# Shaping an antibody interface against a Eucalyptus KH domain protein

The starting design is an antibody Fv, a pair of heavy-chain and light-chain variable domains, and it has no well-defined position on its target, a KH type-2 domain-containing protein from Eucalyptus. All structures and binding effects here come from computed models of the complex, not from measurements.

Target sequence: MARKVVIDLMTEDNTRKAKARTIATSAATDVISTRYVGERGTMLEVIAERIEADTVVGKIRKEAKLRDAKLISVGDQN

Starting design: VH: EVQLVQSGAEVKKPGESLKISCKGSGYTFTKYWIGWVRQMPGKGLEWMGIIFPKSSDTRYSPSFQGQVTISADKSITTAYLQWSSLKASDTAMYYCARGMPGIETALEHWGQGTLVTVSS VL: DIVMTQTPLSSPVTLGQPASISCRSSQSLEESPNPLGFYWLQQRPGQPPRLLIYEIFIRASGVPDRFSGSGAGTDFTLKISRVEAEDVGVYYCMQGAFDPPTFGGGTKVEIK

Here is the predicted structure of the unmutated complex.
């Protein structure tokens, strides 16, 4: 069963957004899709079979230097 | 190295069936969307549809829904595009392409193309 | 379906000079669930298409930094800061913000 995680990256910087997506796809298992959503595309949506949302947010904050990134939602995707 | 190798050129007559292939290598086939793109002679590009091989989740452009079948055989890492009854208007170059991880519409790797010629 | 309109249709350019290609969508991509779903492709003569820019701004792997993308909403631009002989070909914009994905009609870049 796929999971849907939405993380507000709190940035419009495309280089940092791309790093965040790479971090998320590397940390998740069997990534189906990623999208930037929300106003000005600051929210990263990840749909994957397994994804540990808190771990991914922590890595994004540290490795993409997005200290204000925050988890918006976690849920099942059918 | 990621490679998508397509089957060879085809010369067919209207009404004949056809199945062309796209074999992926150098990556985990089941974890990426594979799409098909048509380019009619001297024309631009048309998105036909995509498949996620692990689940066989398949999506078509409305222009191609019911006109072609997209499928995959994950045991041989191969995607297919097939027609049950070709028309002269199906004459075109057909490309397969693999999406970026998690971005199915970012077509990062492309096959070499398969030319399909349909004429009486 | 979203119509992507490219201008110009043909862009003859002197070597070393800049080129600029525009693409306009029939509907703002900001209204979609995937507002960064905009791409540029390059097709050199006799070759398959090649991903050049994804998510409006980001150069794909191996793409030289003379290529840059910009835009938002309905209006998008590809710029080549200094055209080289290897840049000859047809450039396509593509949107993946709305279903189905659609391409622009192409812009032919050629050396004059």
């Amino acid at each position: 069963m796929a999971r849907k995680v939405v993380i507000d990256l709190m940035t419009e910087d495309n280089t940092r957004k791309a790093k965040a997506r790479t971090i998320a796809t590397s940390a998740a298992t069997d990534v189906i899709s990623t999208r930037y959503v929300g106003e000005r595309g600051t929210m990263l949506e990840v749909i994957a079979e397994r994804i540990e949302a808190d771990t991914v947010v922590g890595k994004i904050r540290k490795e993409a230097k997005l200290r204000d990134a925050k988890l918006i939602s976690v849920g099942d995707q059918n | 190295e990621v490679q998508l190798v397509q089957s060879g050129a085809e010369v067919k007559k209207p009404g004949e069936s056809l199945k062309i292939s796209c074999k992926g290598s150098g990556y985990t086939f089941t974890k990426y969307w594979i799409g098909w793109v048509r380019q009619m002679p001297g024309k631009g590009l048309e998105w036909m549809g995509i498949i996620f091989p692990k689940s066989s989740d398949t999506r078509y452009s409305p222009s191609f829904q019911g006109q072609v079948t997209i499928s995959a055989d994950k045991s041989i890492t191969t995607a297919y595009l097939q027609w049950s009854s070709l028309k002269a208007s199906d004459t075109a170059m057909y490309y397969c392409a693999r999406g970026m991880p998690g971005i199915e519409t970012a077509l990062e790797h492309w096959g070499q193309g398969t030319l399909v010629t349909v004429s009486s | 379906d979203i119509v992507m309109t490219q201008t110009p249709l043909s862009s003859p350019v002197t070597l070393g000079q800049p080129a600029s290609i525009s693409c306009r969508s029939s509907q703002s991509l900001e209204e979609s669930p995937n507002p960064l779903g905009f791409y540029w492709l390059q097709q050199r003569p006799g070759q398959p298409p090649r991903l050049l820019i994804y998510e409006i701004f980001i150069r794909a792997s191996g793409v030289p930094d003379r290529f840059s993308g910009s835009g938002a909403g309905t209006d998008f631009t590809l710029k080549i800061s200094r055209v080289e002989a290897e840049d000859v070909g047809v450039y396509y914009c593509m949107q993946g913000a709305f279903d189905p994905p659609t391409f622009g009609g192409g812009t032919k870049v050629e050396i004059k």

Residues are numbered sequentially along each chain, without an antibody numbering scheme. Each mutant is made from the best design so far, called the reference, and compared with it.

## CDR-H2 and the light-chain framework

Heavy-chain K54S yields a binder predicted to grip the target less firmly than the starting design. The mutation replaces a long, positively charged side chain in CDR-H2 with a short, neutral one. Neither version settles reliably on the target, so contacts cannot explain the difference. Lys54 stays.

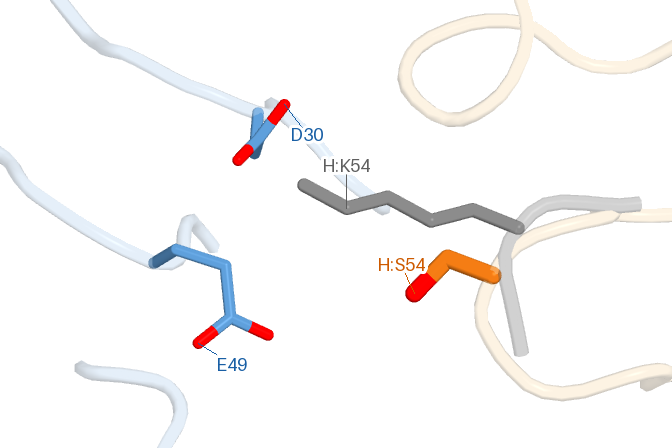
Heavy-chain K54S, with the old side chain in gray, the new one in orange, and target Asp30 and Glu49 in blue. Here and below, any dashes link polar atoms that lie close in one sampled model; the text follows the consensus of the predictions, so the two can differ.

When light-chain Y54F is introduced, the modelled complex is about as tight as before. This framework position keeps its aromatic ring and loses only a hydroxyl group. The antibody's placement remains uncertain, and the starting design is still the reference.

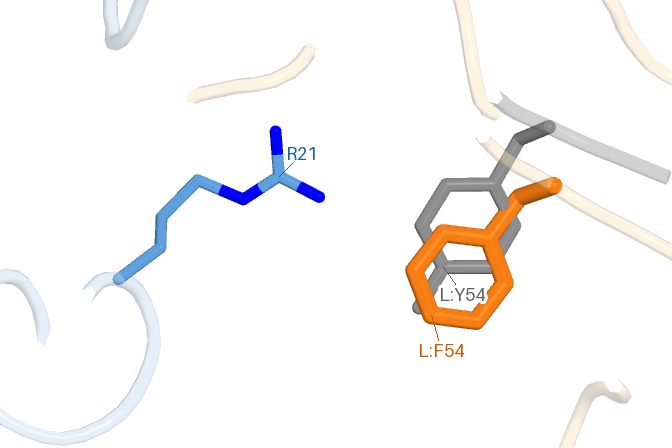
Light-chain Y54F, shown with target Arg21.

## CDR-L1, CDR-L2 and CDR-H3

The sequence containing light-chain P35Y is predicted to bind more tightly. The antibody now takes a defined position, with Tyr35 of CDR-L1 lying against Asn14 and Lys17 on a target helix and hydrogen bonding to both. Tyrosine offers reach and a polar tip that proline lacks, though releasing proline's constraint on the backbone may also matter. This mutant becomes the reference.

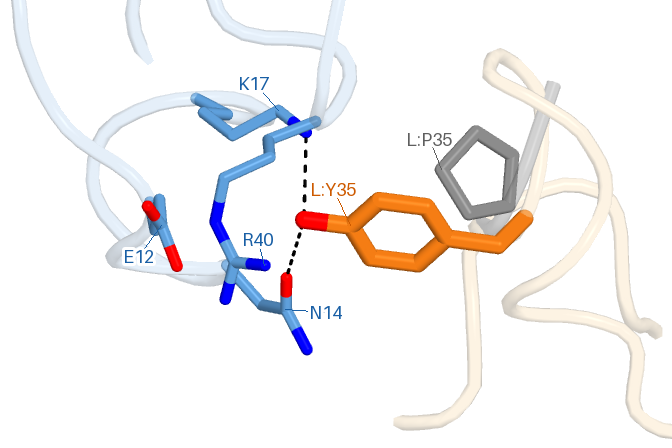
Light-chain P35Y near target Asn14 and Lys17, with the old binder laid onto the new pose.

If heavy-chain I103V were made together with light-chain P33I and F57K, binding would probably be severely compromised. In the reference, heavy-chain Ile103 rests against target Arg21, light-chain Pro33 against target Val37, and light-chain Phe57 against target Asn14 and Thr15. With all three nonpolar side chains altered, the antibody can no longer be placed reliably. No single mutation can be blamed, and none is kept.

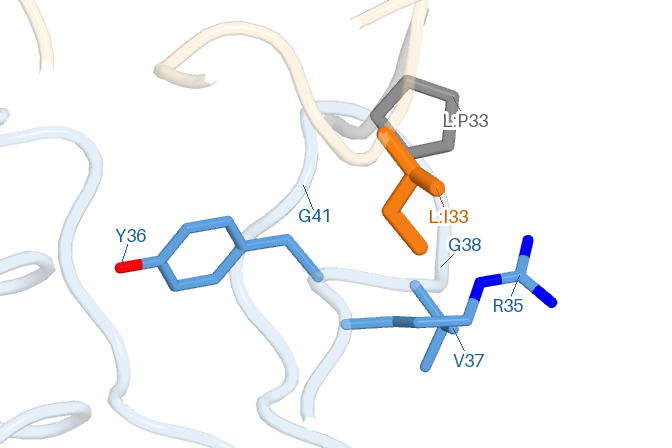
Light-chain P33I near target Arg35, Tyr36 and Val37, with the mutant laid onto the earlier design's pose.

Between the reference and the heavy-chain G102Y mutant, the better predicted binder is the reference, by far. Gly102 in CDR-H3 uses its backbone to hydrogen bond with Thr34 on a target strand, including a direct backbone pairing. Such a close approach probably leaves little room for a side chain, and with tyrosine there the complex has no dependable arrangement. Glycine is retained.

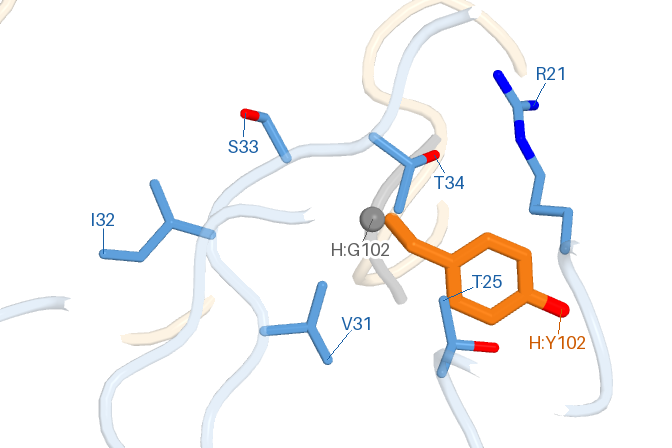
Heavy-chain G102Y, shown with target Arg21, Thr25 and Val31 through Thr34.

For heavy-chain I103R, the prediction is binding essentially unchanged from the reference. Arginine packs against target Arg21, as isoleucine does, and adds a hydrogen bond to target Thr22. It also brings two positive charges together, and light-chain Glu55 loses its packing against that same target arginine. The gains and costs may cancel, and the reference keeps Ile103.

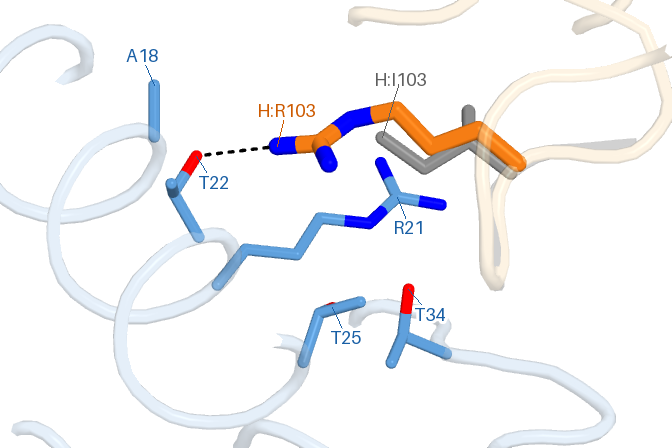
Heavy-chain I103R among target Ala18, Arg21, Thr22 and Thr25.

Light-chain Y35G, G37D and F57L together yield a binder expected to grip the target more firmly. Gly35 gives up the tyrosine's contacts, and Leu57 only grazes target Asn14 and Thr15. However, Asp37 forms a salt bridge with target Arg21 where glycine has no lasting contact, and light-chain Glu55 gains a hydrogen bond to target Tyr36. These polar contacts plausibly outweigh what is lost, although the individual effects cannot be separated. All three mutations enter the reference.

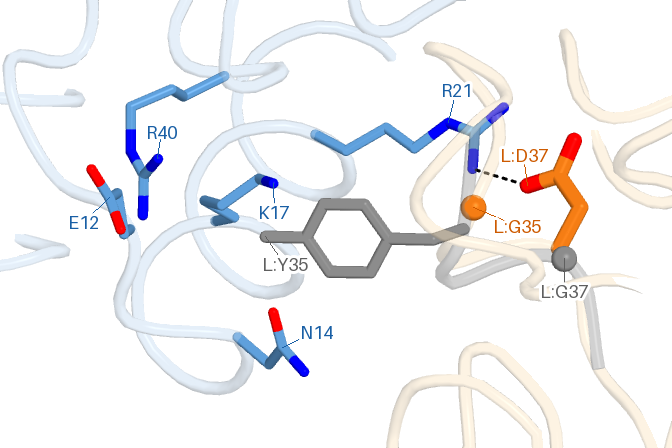
Light-chain Y35G and G37D, shown with target Asn14, Lys17 and Arg21.

## Along the target's strands

When heavy-chain W33Y and G102Q are introduced with light-chain L57N, the computed complex is far weaker and loses its defined arrangement. In the reference, heavy-chain Trp33 hydrogen bonds to the backbone of target Ile32, heavy-chain Gly102 pairs with target Thr34, and light-chain Leu57 brushes the helix. Crowding at position 102 would fit the G102Y result, but the other mutations may contribute. The set is discarded.

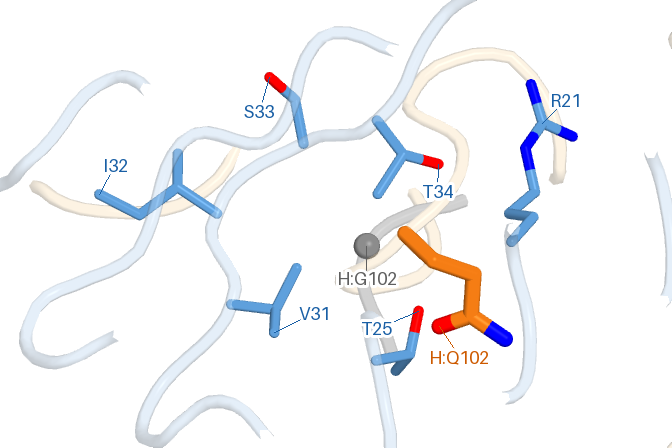
Heavy-chain G102Q, shown with target Arg21, Thr25, Ile32 and Thr34.

The sequence containing light-chain N34D is predicted to bind more loosely. Asn34 lies against target Arg35 and hydrogen bonds to the backbone of target Tyr36, and aspartate trades both contacts for a salt bridge with that arginine. Asparagine's amide can donate a hydrogen bond, which a charged aspartate side chain cannot, and the backbone bond may be worth more here than the charge pair. Asn34 stays.

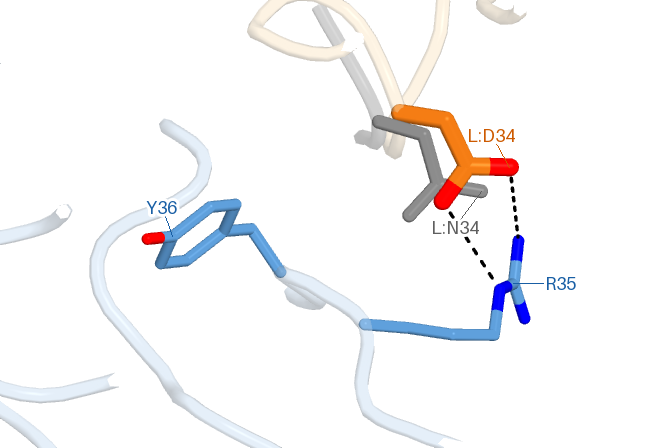
Light-chain N34D beside target Arg35 and Tyr36.

If heavy-chain F52R were combined with light-chain D37E and L57F, binding would probably suffer. The contacts do not show why. Heavy-chain Arg52 preserves the packing against target Ile32 and adds a salt bridge to target Glu49. Light-chain Glu37 still pairs with target Arg21, and light-chain Phe57 restores fuller contact with target Asn14 and Thr15. Longer charged side chains may cost more to hold in place. The reference is unchanged.

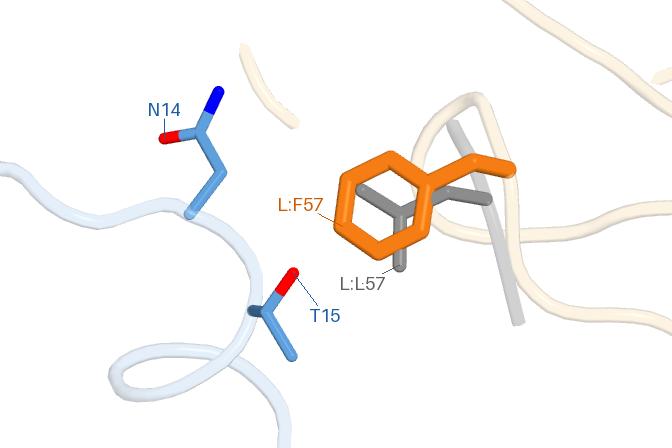
Light-chain L57F beside target Asn14 and Thr15.

Of the reference and the mutant carrying heavy-chain K31F, W33V and F52V, the reference is predicted to be much the better binder. Its Lys31 packs against target Asp30 and forms a salt bridge with it, while its Trp33 and Phe52 engage target Ile32 by a hydrogen bond and by packing, respectively. The mutations remove the charge and shrink both aromatic residues, which probably explains why no clear binding position remains. None is carried forward.

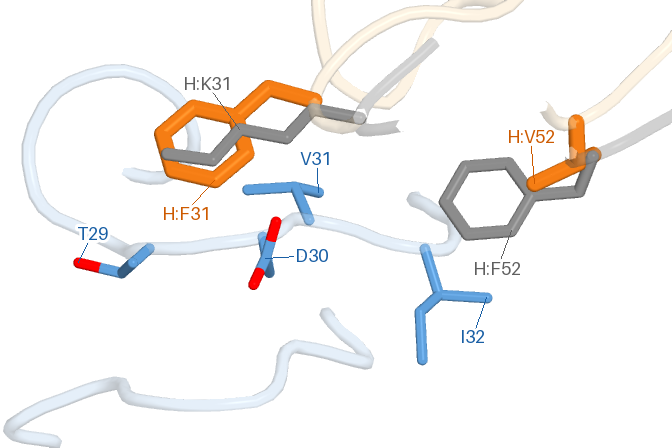
Heavy-chain K31F and F52V, shown with target Thr29 through Ile32.

## Around target Arg21 and Thr34

For light-chain E55Y, the prediction is weakened binding relative to the reference. Glu55 in CDR-L2 touches target Ala18, forms a salt bridge with target Arg21 and hydrogen bonds to target Tyr36. Tyrosine packs against the first two and hydrogen bonds to the arginine, but loses the charge pair and the bond to Tyr36. Heavy-chain Trp33 and Gly102 each lose a hydrogen bond too, suggesting that the ring shifts the wider interface. Glu55 stays.

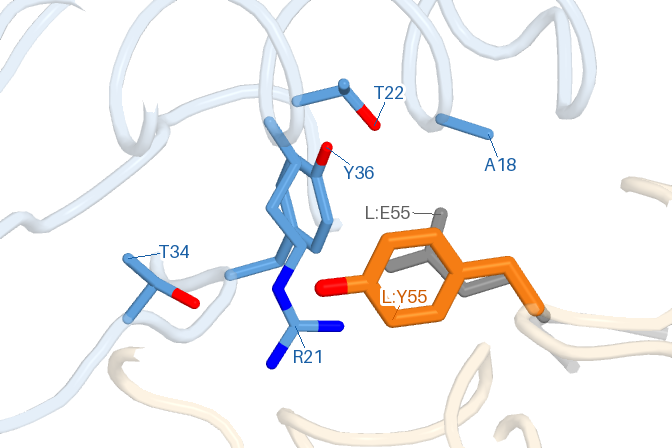
Light-chain E55Y among target Ala18, Arg21, Thr34 and Tyr36.

Heavy-chain I103R, made in the present reference, yields a binder modelled to grip the target far more firmly. Arginine again takes over isoleucine's packing against target Arg21 despite their like charges, and light-chain Asn34 gains packing against target Tyr36. These contacts alone hardly explain so large a gain.

The same mutation is neutral before light-chain Y35G, G37D and F57L are present, so its value depends on its surroundings. One possibility is that light-chain Asp37 now offsets the concentration of positive charge. Arg103 joins the reference.

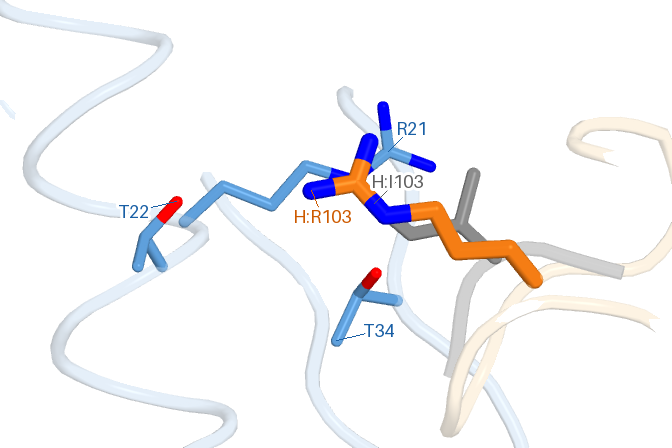
Heavy-chain I103R, shown with target Arg21, Thr22 and Thr34.

When heavy-chain G102P is introduced, the predicted complex is far weaker. Glycine's hydrogen bonds with target Thr34 give way to an uncertain placement of the whole antibody. Proline lacks a backbone amide hydrogen and restricts the loop's shape. Since the tyrosine and glutamine mutants also fare badly, the common requirement is probably glycine's small size or backbone freedom. Gly102 is kept.

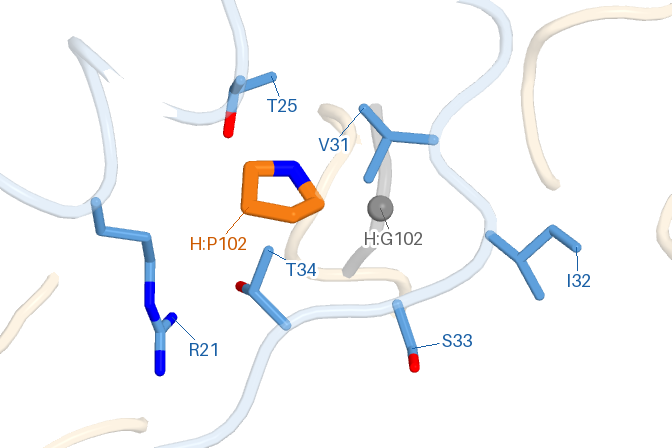
Heavy-chain G102P, shown with target Arg21, Thr25 and Val31 through Thr34.

## CDR-L1 between helix and strand

The sequence containing heavy-chain E104H with light-chain L36S and I58V is expected to bind more tightly. Heavy-chain Glu104 only skims target Ser33 and Arg35, and histidine makes no persistent contact. Light-chain Leu36 packs against target Asn14, Lys17 and Tyr36, whereas serine just brushes Asn14 and Tyr36. Light-chain position 58 remains in marginal contact with target Ala18.

Elsewhere, light-chain Glu55 gains packing against target Tyr36 and light-chain Leu57 against target Asn14 and Thr15, while heavy-chain Gly102 loses one bond to target Thr34 but keeps the backbone pairing. Smaller side chains may let the light chain settle closer. The three mutations pass into the reference as a group.

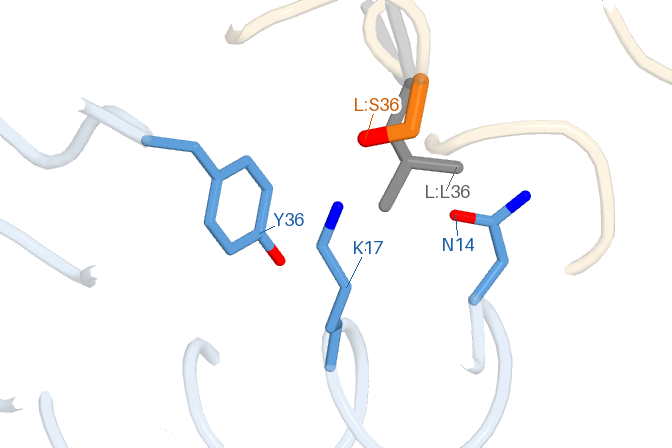
Light-chain L36S among target Asn14, Lys17 and Tyr36.

If light-chain P33L were made, binding would probably be badly compromised. Leucine packs against target Val37 as proline does, and heavy-chain Gly102 even regains its other hydrogen bond to target Thr34, so the contacts do not account for the loss. Proline's ring may hold CDR-L1 in a suitable shape, and it stays.

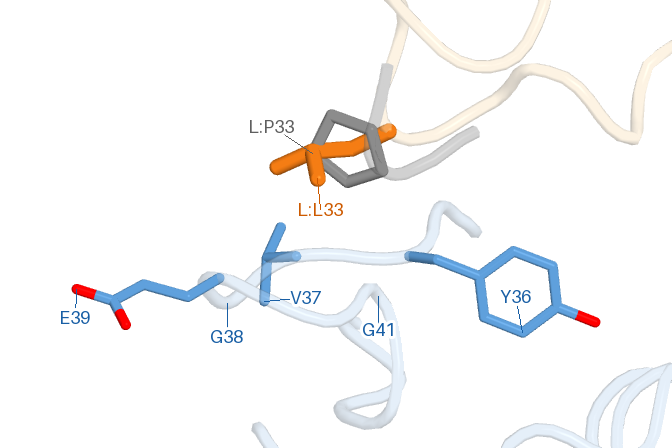
Light-chain P33L near target Tyr36, Val37 and Gly38.

Between the reference and the mutant with light-chain P33L, N34W and E55W, the predictions strongly prefer the reference. Its Pro33 meets target Val37, its Asn34 and Glu55 both hold target Tyr36, and its Glu55 also reaches target Ala18 and Arg21. The mutant has no trustworthy placement. P33L is already damaging alone, and putting bulky tryptophans in place of two polar residues may add to the harm. All three are dropped.

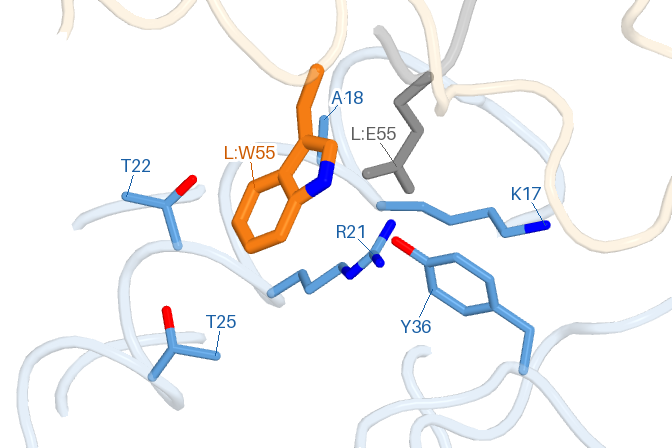
Light-chain E55W among target Lys17, Ala18, Arg21 and Tyr36.

For light-chain S36L, the computed verdict is greatly weakened binding. Leucine turns serine's faint contacts back into packing against target Asn14, Lys17 and Tyr36, but light-chain Glu55 loses its own packing against that tyrosine. This reversal isolates one member of the earlier group and shows that Ser36 matters in this setting, perhaps by leaving its neighbors room to fit. Serine is retained.

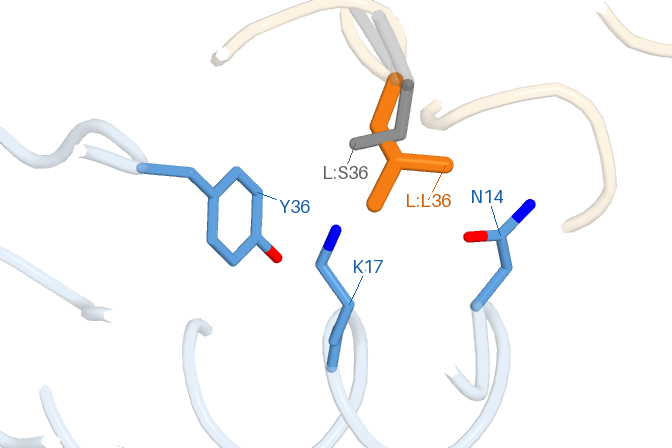
Light-chain S36L among target Asn14, Lys17 and Tyr36.

## The whole interface

The best design overall carries heavy-chain I103R and E104H with light-chain P35G (by way of tyrosine), L36S, G37D, F57L and I58V. It has a well-defined modelled interface and is predicted to bind far better than the starting design.

Final design: VH: EVQLVQSGAEVKKPGESLKISCKGSGYTFTKYWIGWVRQMPGKGLEWMGIIFPKSSDTRYSPSFQGQVTISADKSITTAYLQWSSLKASDTAMYYCARGMPGRHTALEHWGQGTLVTVSS VL: DIVMTQTPLSSPVTLGQPASISCRSSQSLEESPNGSDFYWLQQRPGQPPRLLIYEILVRASGVPDRFSGSGAGTDFTLKISRVEAEDVGVYYCMQGAFDPPTFGGGTKVEIK

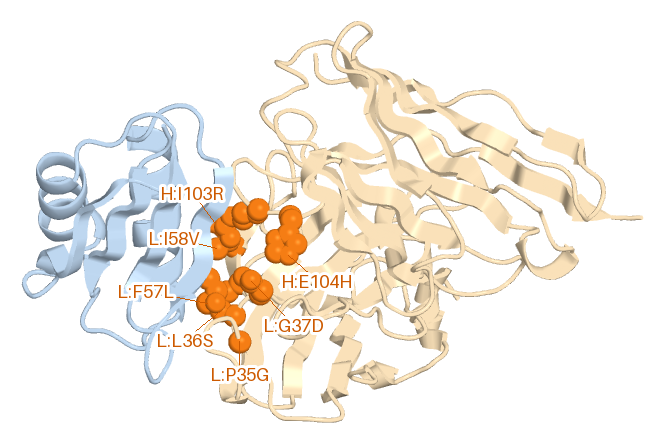
The whole final complex, with the target in pale blue, the binder in pale orange and side chains that differ from the start as orange spheres.

On the target's helix, the predictions favor surrounding Arg21 with two acidic side chains, light-chain Asp37 and Glu55. In that setting they prefer arginine to isoleucine at heavy-chain position 103. Nonpolar contacts flank this center, with light-chain Leu57 against target Asn14 and Thr15, and heavy-chain Pro101 against target Thr25.

Along the strand, they favor hydrogen bonds to the target's backbone: heavy-chain Trp33 to Ile32, heavy-chain Gly102 to Thr34, and light-chain Asn34 to Tyr36. Heavy-chain Phe52 and light-chain Pro33 add packing against target Ile32 and Val37. Heavy-chain Lys31 and Lys54 supply positive partners for Asp30 and Glu49 in the target's loops.

The predictions argue against replacing heavy-chain Gly102, removing the charge of heavy-chain Lys54 or light-chain Glu55, making light-chain Asn34 acidic, or putting leucine in place of light-chain Pro33 or the small Ser36. Extra packing or an extra salt bridge does not reliably help. The favored binder keeps its hydrogen bonds to the target's backbone and leaves its loops room to fit.